User: Which surface of bacterial ATP synthase subunit delta does this 75-residue minibinder cover?

Target: MKDGILAQRYAKALFAVALEKKVLEKVRGELYDFVTRLEDNAELSYFLRSPERSRAEKRQLVERVFQDRTSSIFFNFLLLLIEKGRIPLYRAVQQAFGILYDQHHRKVRALAITAMPMDKRELETLQSDLAQAMNRTLEIENRVDPAILGGIVLDINGKILDGSVRRQLERLREVVSSRRN

Starting binder: MSLLTKAGITYIILLILVLQAGDNPGLKELWKEFKKVFRKFIEASKTSPEEAKKWYKKYEKIKKKIQKKIAEEKR

Backbone model:
């Protein structure tokens, strides 16, 4: 399982650069294509994984096959794997990258409206509880609106979940008015 | 954190879970009771701390029933 930890480090580094440079989808496609080519071509896979082939030989092959087909970010990543002798980790790198990609796409932004400010600890607890309930990663902000009187209103991409005192008092007025008439 | 804020957070979290569970008549009835008790807790919180404590205890009991029902549906 040491290889799993190394693969996670390589995947995380590739993911971070691809996200920073706003080419995440392109780099994901290049990684998955690379893995497919190695799985479909035993000679290519054997060559790149062999300890008997020099780094210079592997570099020349990767240049010939991939340099004009891939972004500079992914191409340089392949060169790094060759330099460190880590090409055999290619499947584990893909798997770890996939987990990071899936987590990134589950991330949502939420606005928590409360009558009084929430401190950092309270907000972190709410974020964790919501993330667990939604099976999503949330970035949460707090906004104060005393008009809700108490409780909380949650806004997730325009969807309003209202657990406020104000909402419950409005429902009581509706019931009482309806009975008077 | 106030009890009103805690109750509001619980309400929203259970609403999310109930919406995810889909159509379930038993869960729907528990949710209807849960909403009623939430409203009564809010009313009592304005006038009587003792009554508010009573309604909050009931609120927590129904929360557990809903959580249990949801867990049963996932099996």

Advisor: It covers a largely hydrophobic surface of strands and helices. The binder's first helix lies against target strand residues I152, L154, L161 and G163 and helical residues from L126 to M134. Its second helix meets target G163, V165, Q168 and L169. All structures and effects here come from computational predictions, not measurements.

User: Does Y11S strengthen the binder's hold on the target?

Advisor: No, predicted binding gets far weaker. Binder Y11 rests against target G163, where the lack of a side chain lets a ring approach the backbone. Serine probably cannot cover that patch, though the candidate cannot be placed reliably enough to tell. The starting binder remains the parent sequence, the best so far and the base for the next mutation.

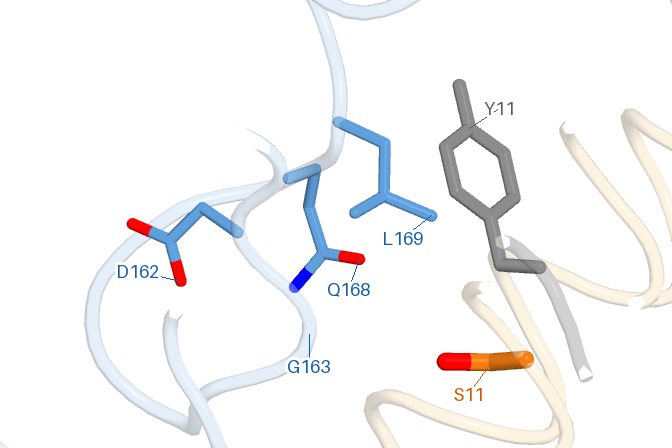
Y11S is shown near target D162, G163, Q168 and L169, with the old side chain gray, the new one orange and target residues blue. Each close-up shows one of several predicted models, with close polar atoms joined by dashes; the text follows the consensus of the predictions, so the two can differ.

User: In which direction does F38Y push binding?

Advisor: Nowhere; predicted binding stays about level. Either ring at binder position 38 touches target G163 and Q168. Tyrosine adds a hydrogen bond to the G163 backbone, which may only repay the cost of removing water from its hydroxyl. F38 stays.

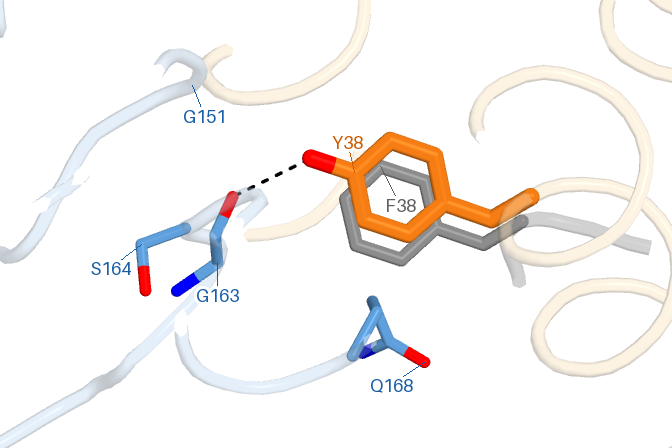
F38Y is shown with target G151, G163, S164 and Q168.

User: Does the candidate with Y11F and F38M bind more tightly or more loosely than the parent sequence?

Advisor: Much more loosely, by prediction, so both are dropped. Binder F11 still meets target G163, while M38 keeps target Q168 but loses G163. The missing hydroxyl at 11, the missing ring at 38, or both could be responsible.

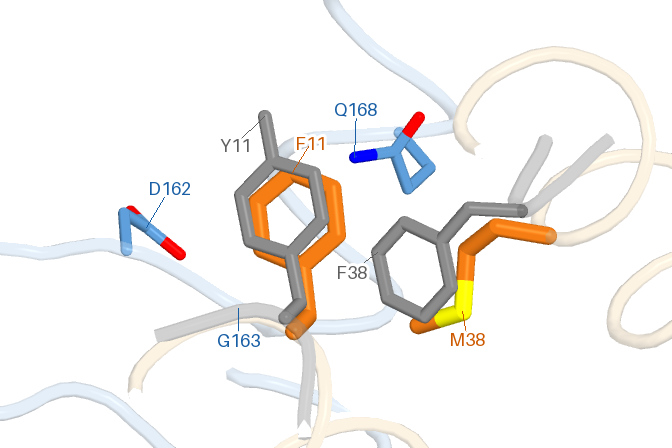
Y11F and F38M are shown with target D162, G163 and Q168.

User: Is the K46E candidate a weaker or stronger partner for the target?

Advisor: Neither, the prediction suggests, and it is not kept. Binder K46 leans on target L169, whereas glutamate only grazes V165 and L169. With these nonpolar neighbors, the sign of the charge seems to matter little.

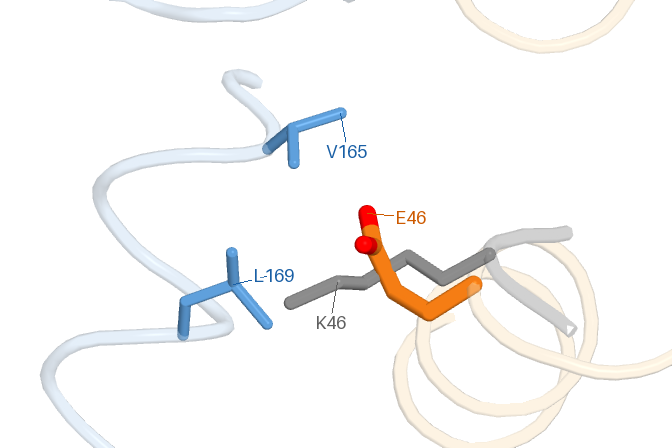
K46E is shown with target V165 and L169.

User: Does K46L strengthen the hold?

Advisor: Yes, it strengthens predicted binding. Leucine touches target L169 just as lysine does, so the gain plausibly comes from matching a hydrophobic neighbor with an uncharged, hydrophobic side chain. K46L joins the parent sequence.

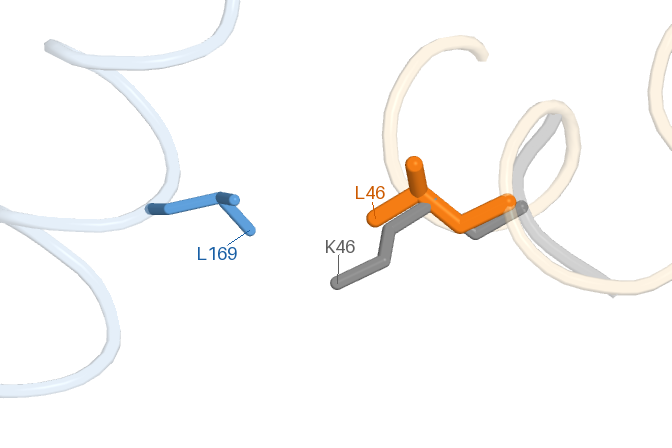
K46L is shown with target L169.

User: Which way do I13E and E43D together push binding?

Advisor: Steeply downward in the prediction, so neither is kept. Binder I13 lies against target D129, and glutamate there brings two negative charges together. Binder D43 loses the faint contact E43 makes with target L172, and binder L46 leaves target L169. Repulsion is a likely cause, but the mutations are not tested separately.

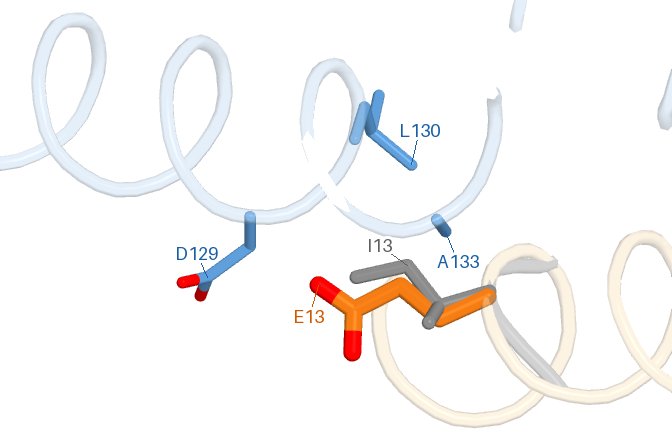
I13E is shown with target D129, L130 and A133.

User: Does the T5M candidate bind more tightly or more loosely?

Advisor: Neither; it is predicted to bind about as well. Binder T5 skims target T114 and G151, while methionine settles against T114 and M118. The fuller contact brings no clear benefit, so T5 stays.

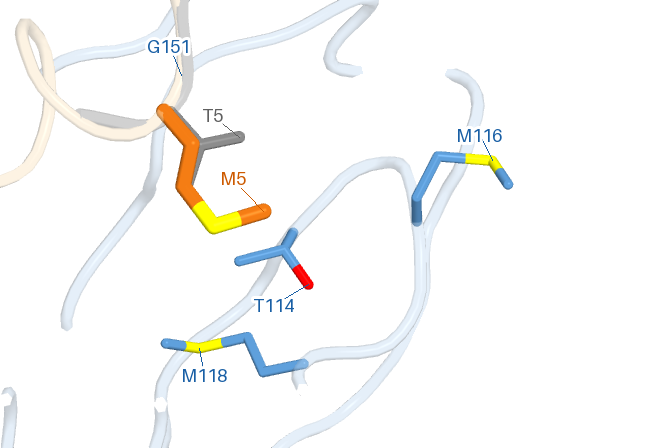
T5M is shown with target T114, M116, M118 and G151.

User: Do Y11G and I16V make a weaker or stronger partner?

Advisor: A far weaker one, as modelled, and both are discarded. Glycine removes the ring over target G163, and valine shortens a side chain that reaches target A133, M134 and L161. No dependable bound arrangement emerges. Given Y11S, ring loss could suffice, but the share due to I16V is unknown.

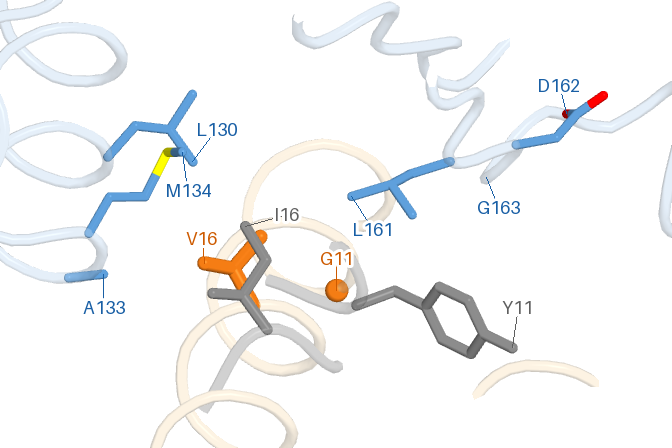
Y11G and I16V are shown with target A133, M134, L161 and G163.

User: Does I42L give the binder a firmer grip?

Advisor: No, computed binding gets much weaker, so I42 stays. Leucine retains the contacts with target V165 and Q168, but its neighbors shift: binder F38 loses Q168, while binder R39 gains it and L46 gains V165. Moving the side chain's branch point may disturb a close fit, even at identical size.

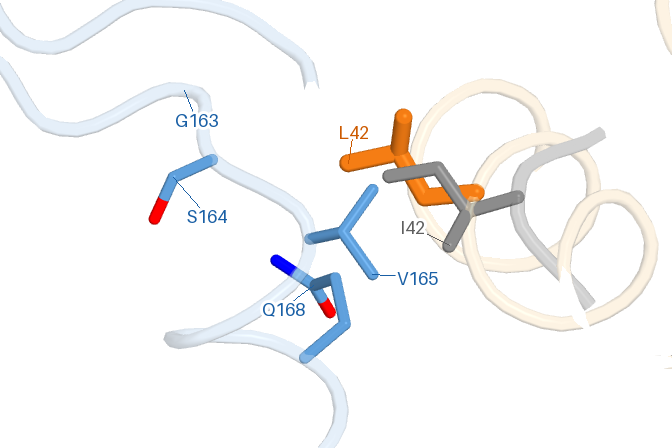
I42L is shown with target G163, S164, V165 and Q168.

User: In which direction do L4F and L17I move binding?

Advisor: Predicted binding stays roughly put, and neither is adopted. Binder F4 keeps target V165 and adds G150, while I17 touches target A133 as leucine does. Elsewhere, binder L15 and E43 gain contacts and Q20 loses its hydrogen bond to A133, so gains and losses may cancel.

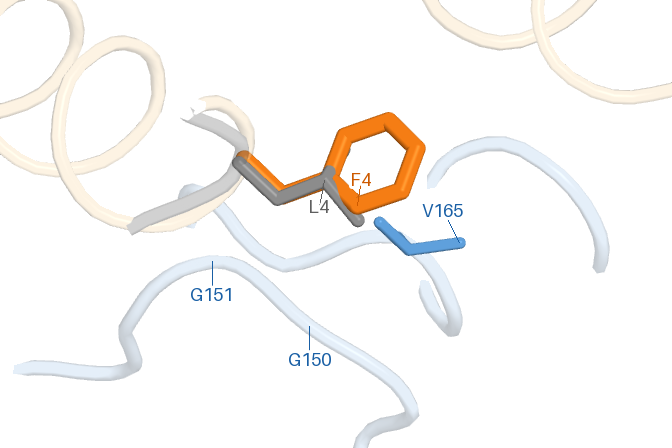
L4F is shown with target G150, G151 and V165.

User: Is binding tighter or looser with F38N than in the parent sequence?

Advisor: Looser, according to the prediction. Binder F38 spans target G163 and Q168, whereas the small, polar asparagine only brushes Q168. Losing the ring's broad surface is the likely cost, and F38 is retained.

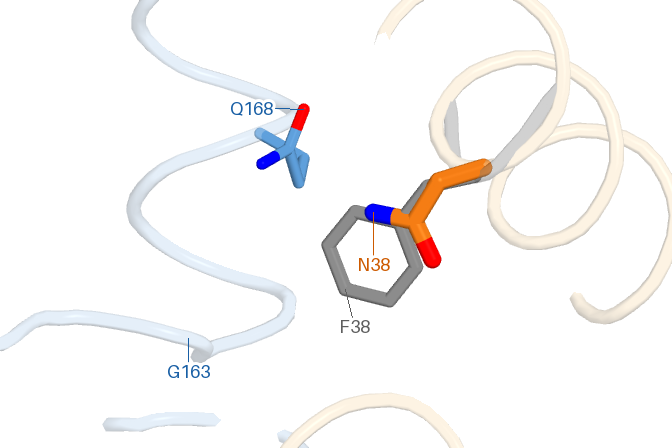
F38N is shown with target G163 and Q168.

User: Is the Q20K candidate a weaker or stronger partner?

Advisor: Apparently neither, as modelled. Both side chains donate a hydrogen bond to the backbone of target A133, which may explain why they are interchangeable here. The parent sequence keeps Q20.

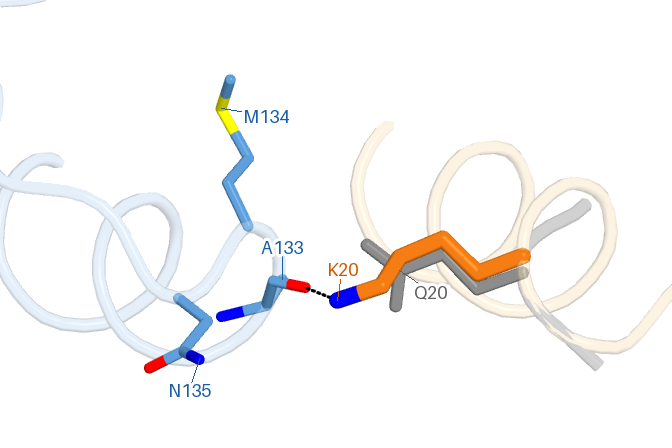
Q20K is shown with target A133, M134 and N135.

User: Does Y11W strengthen binding?

Advisor: No, predicted binding gets weaker, so Y11 stays. Tryptophan still covers target G163, but binder L46 loses touch with target L169. The bulkier ring may shift how the binder sits, suggesting that being aromatic is not enough.

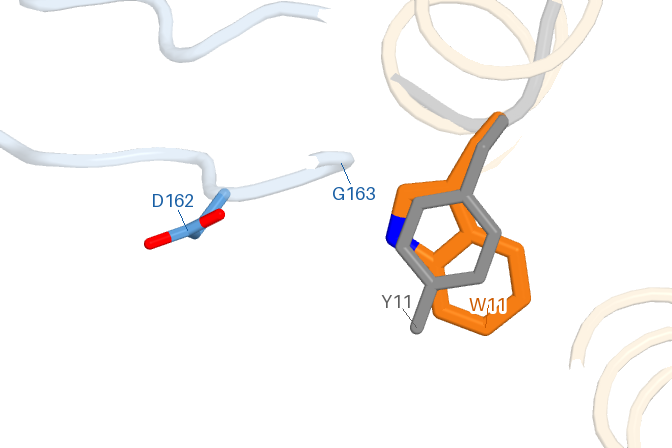
Y11W is shown with target D162 and G163.

User: Where do L4S and F38G push binding?

Advisor: Downward, in the prediction, and neither is carried forward. At binder position 4, serine trades contact with target V165 for a hydrogen bond to the backbone of target G151. Glycine at 38 gives up target G163 and Q168. That loss echoes F38N, although this pair cannot assign the blame.

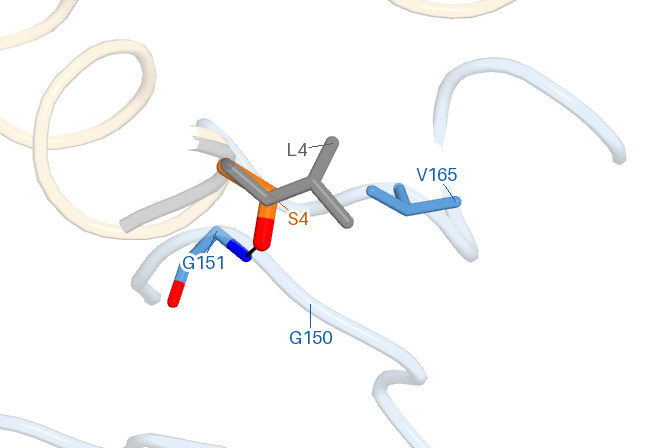
L4S is shown with target G150, G151 and V165.

User: With L4T and I42V, does the binder hold more tightly or more loosely?

Advisor: More tightly than the parent sequence, by prediction, and both mutations are carried forward. Binder T4 keeps target V165, adds G150 and hydrogen bonds to the G151 backbone, a combination suited to its methyl and hydroxyl groups. Binder V42 keeps target V165 and Q168 and, like isoleucine, branches next to the backbone. Either mutation or both could supply the gain.

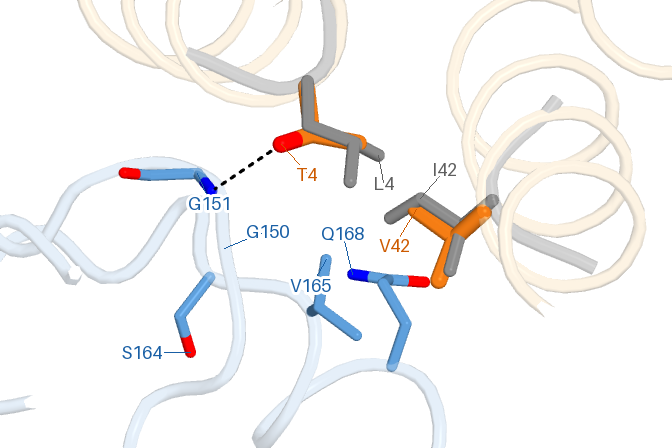
L4T and I42V are shown with target G150, G151, V165 and Q168.

User: Does G8I make a weaker or stronger partner?

Advisor: A much weaker one, the prediction indicates, so G8 stays. Binder G8 lightly touches target G151, I152 and G163. Isoleucine probably crowds that narrow space, but the candidate's placement is too uncertain to show a clash.

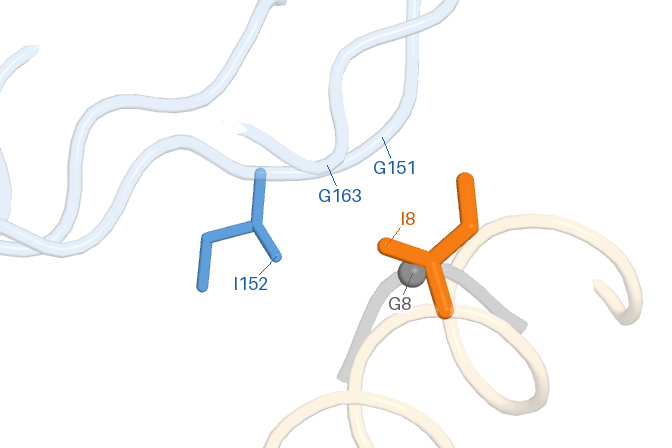
G8I is shown with target G151, I152 and G163.

User: Does R39H strengthen the hold on the target?

Advisor: No, predicted binding stays roughly where it is. Binder R39 hardly reaches target Q168, while histidine rests against it and forms a hydrogen bond. That bond may simply replace one with water. R39 is retained.

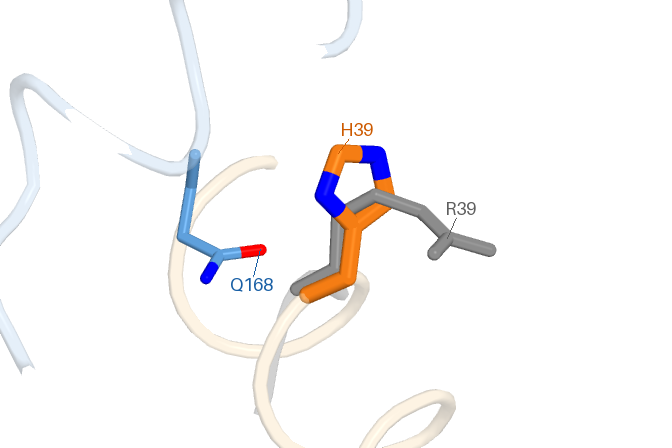
R39H is shown with target Q168.

User: Which design comes out best overall?

Advisor: The one carrying L4T, I42V and K46L. It is predicted to bind better than the starting binder, and its interface is modelled with confidence.

Final binder: MSLTTKAGITYIILLILVLQAGDNPGLKELWKEFKKVFRKFVEASLTSPEEAKKWYKKYEKIKKKIQKKIAEEKR

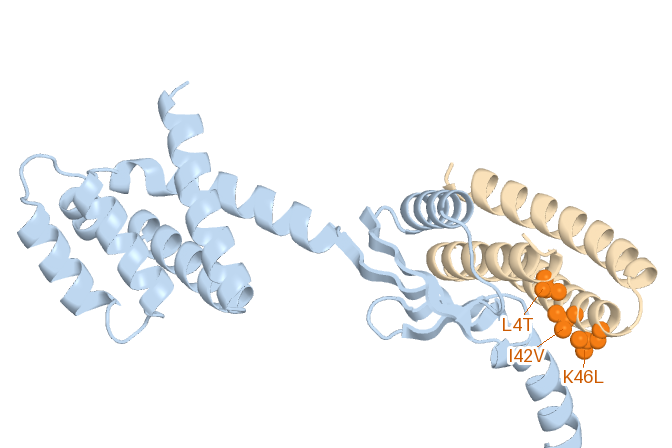
The final complex is shown with the target pale blue, the binder pale orange and the side chains changed by L4T, I42V and K46L as orange spheres.

User: What does this target want from a binder?

Advisor: The predictions favor rings against target G163: tyrosine at binder position 11, and phenylalanine or tyrosine at 38. They favor leucine at 46 beside target L169, and threonine at 4 together with valine at 42 around target V165. Binder I9, I12 and I16 supply hydrophobic contact across target L126, I152, L154, L161 and M134, though none is tested alone.

They disfavor serine or tryptophan at 11, asparagine at 38, leucine at 42 and the bulk of isoleucine in place of G8. A negative charge at 13, facing target D129, is probably also worth avoiding. Extra contact at 5 and new hydrogen bonds from 38 or 39 leave predicted binding about level, so the predictions favor side chains matched in shape and chemistry over simply adding contacts.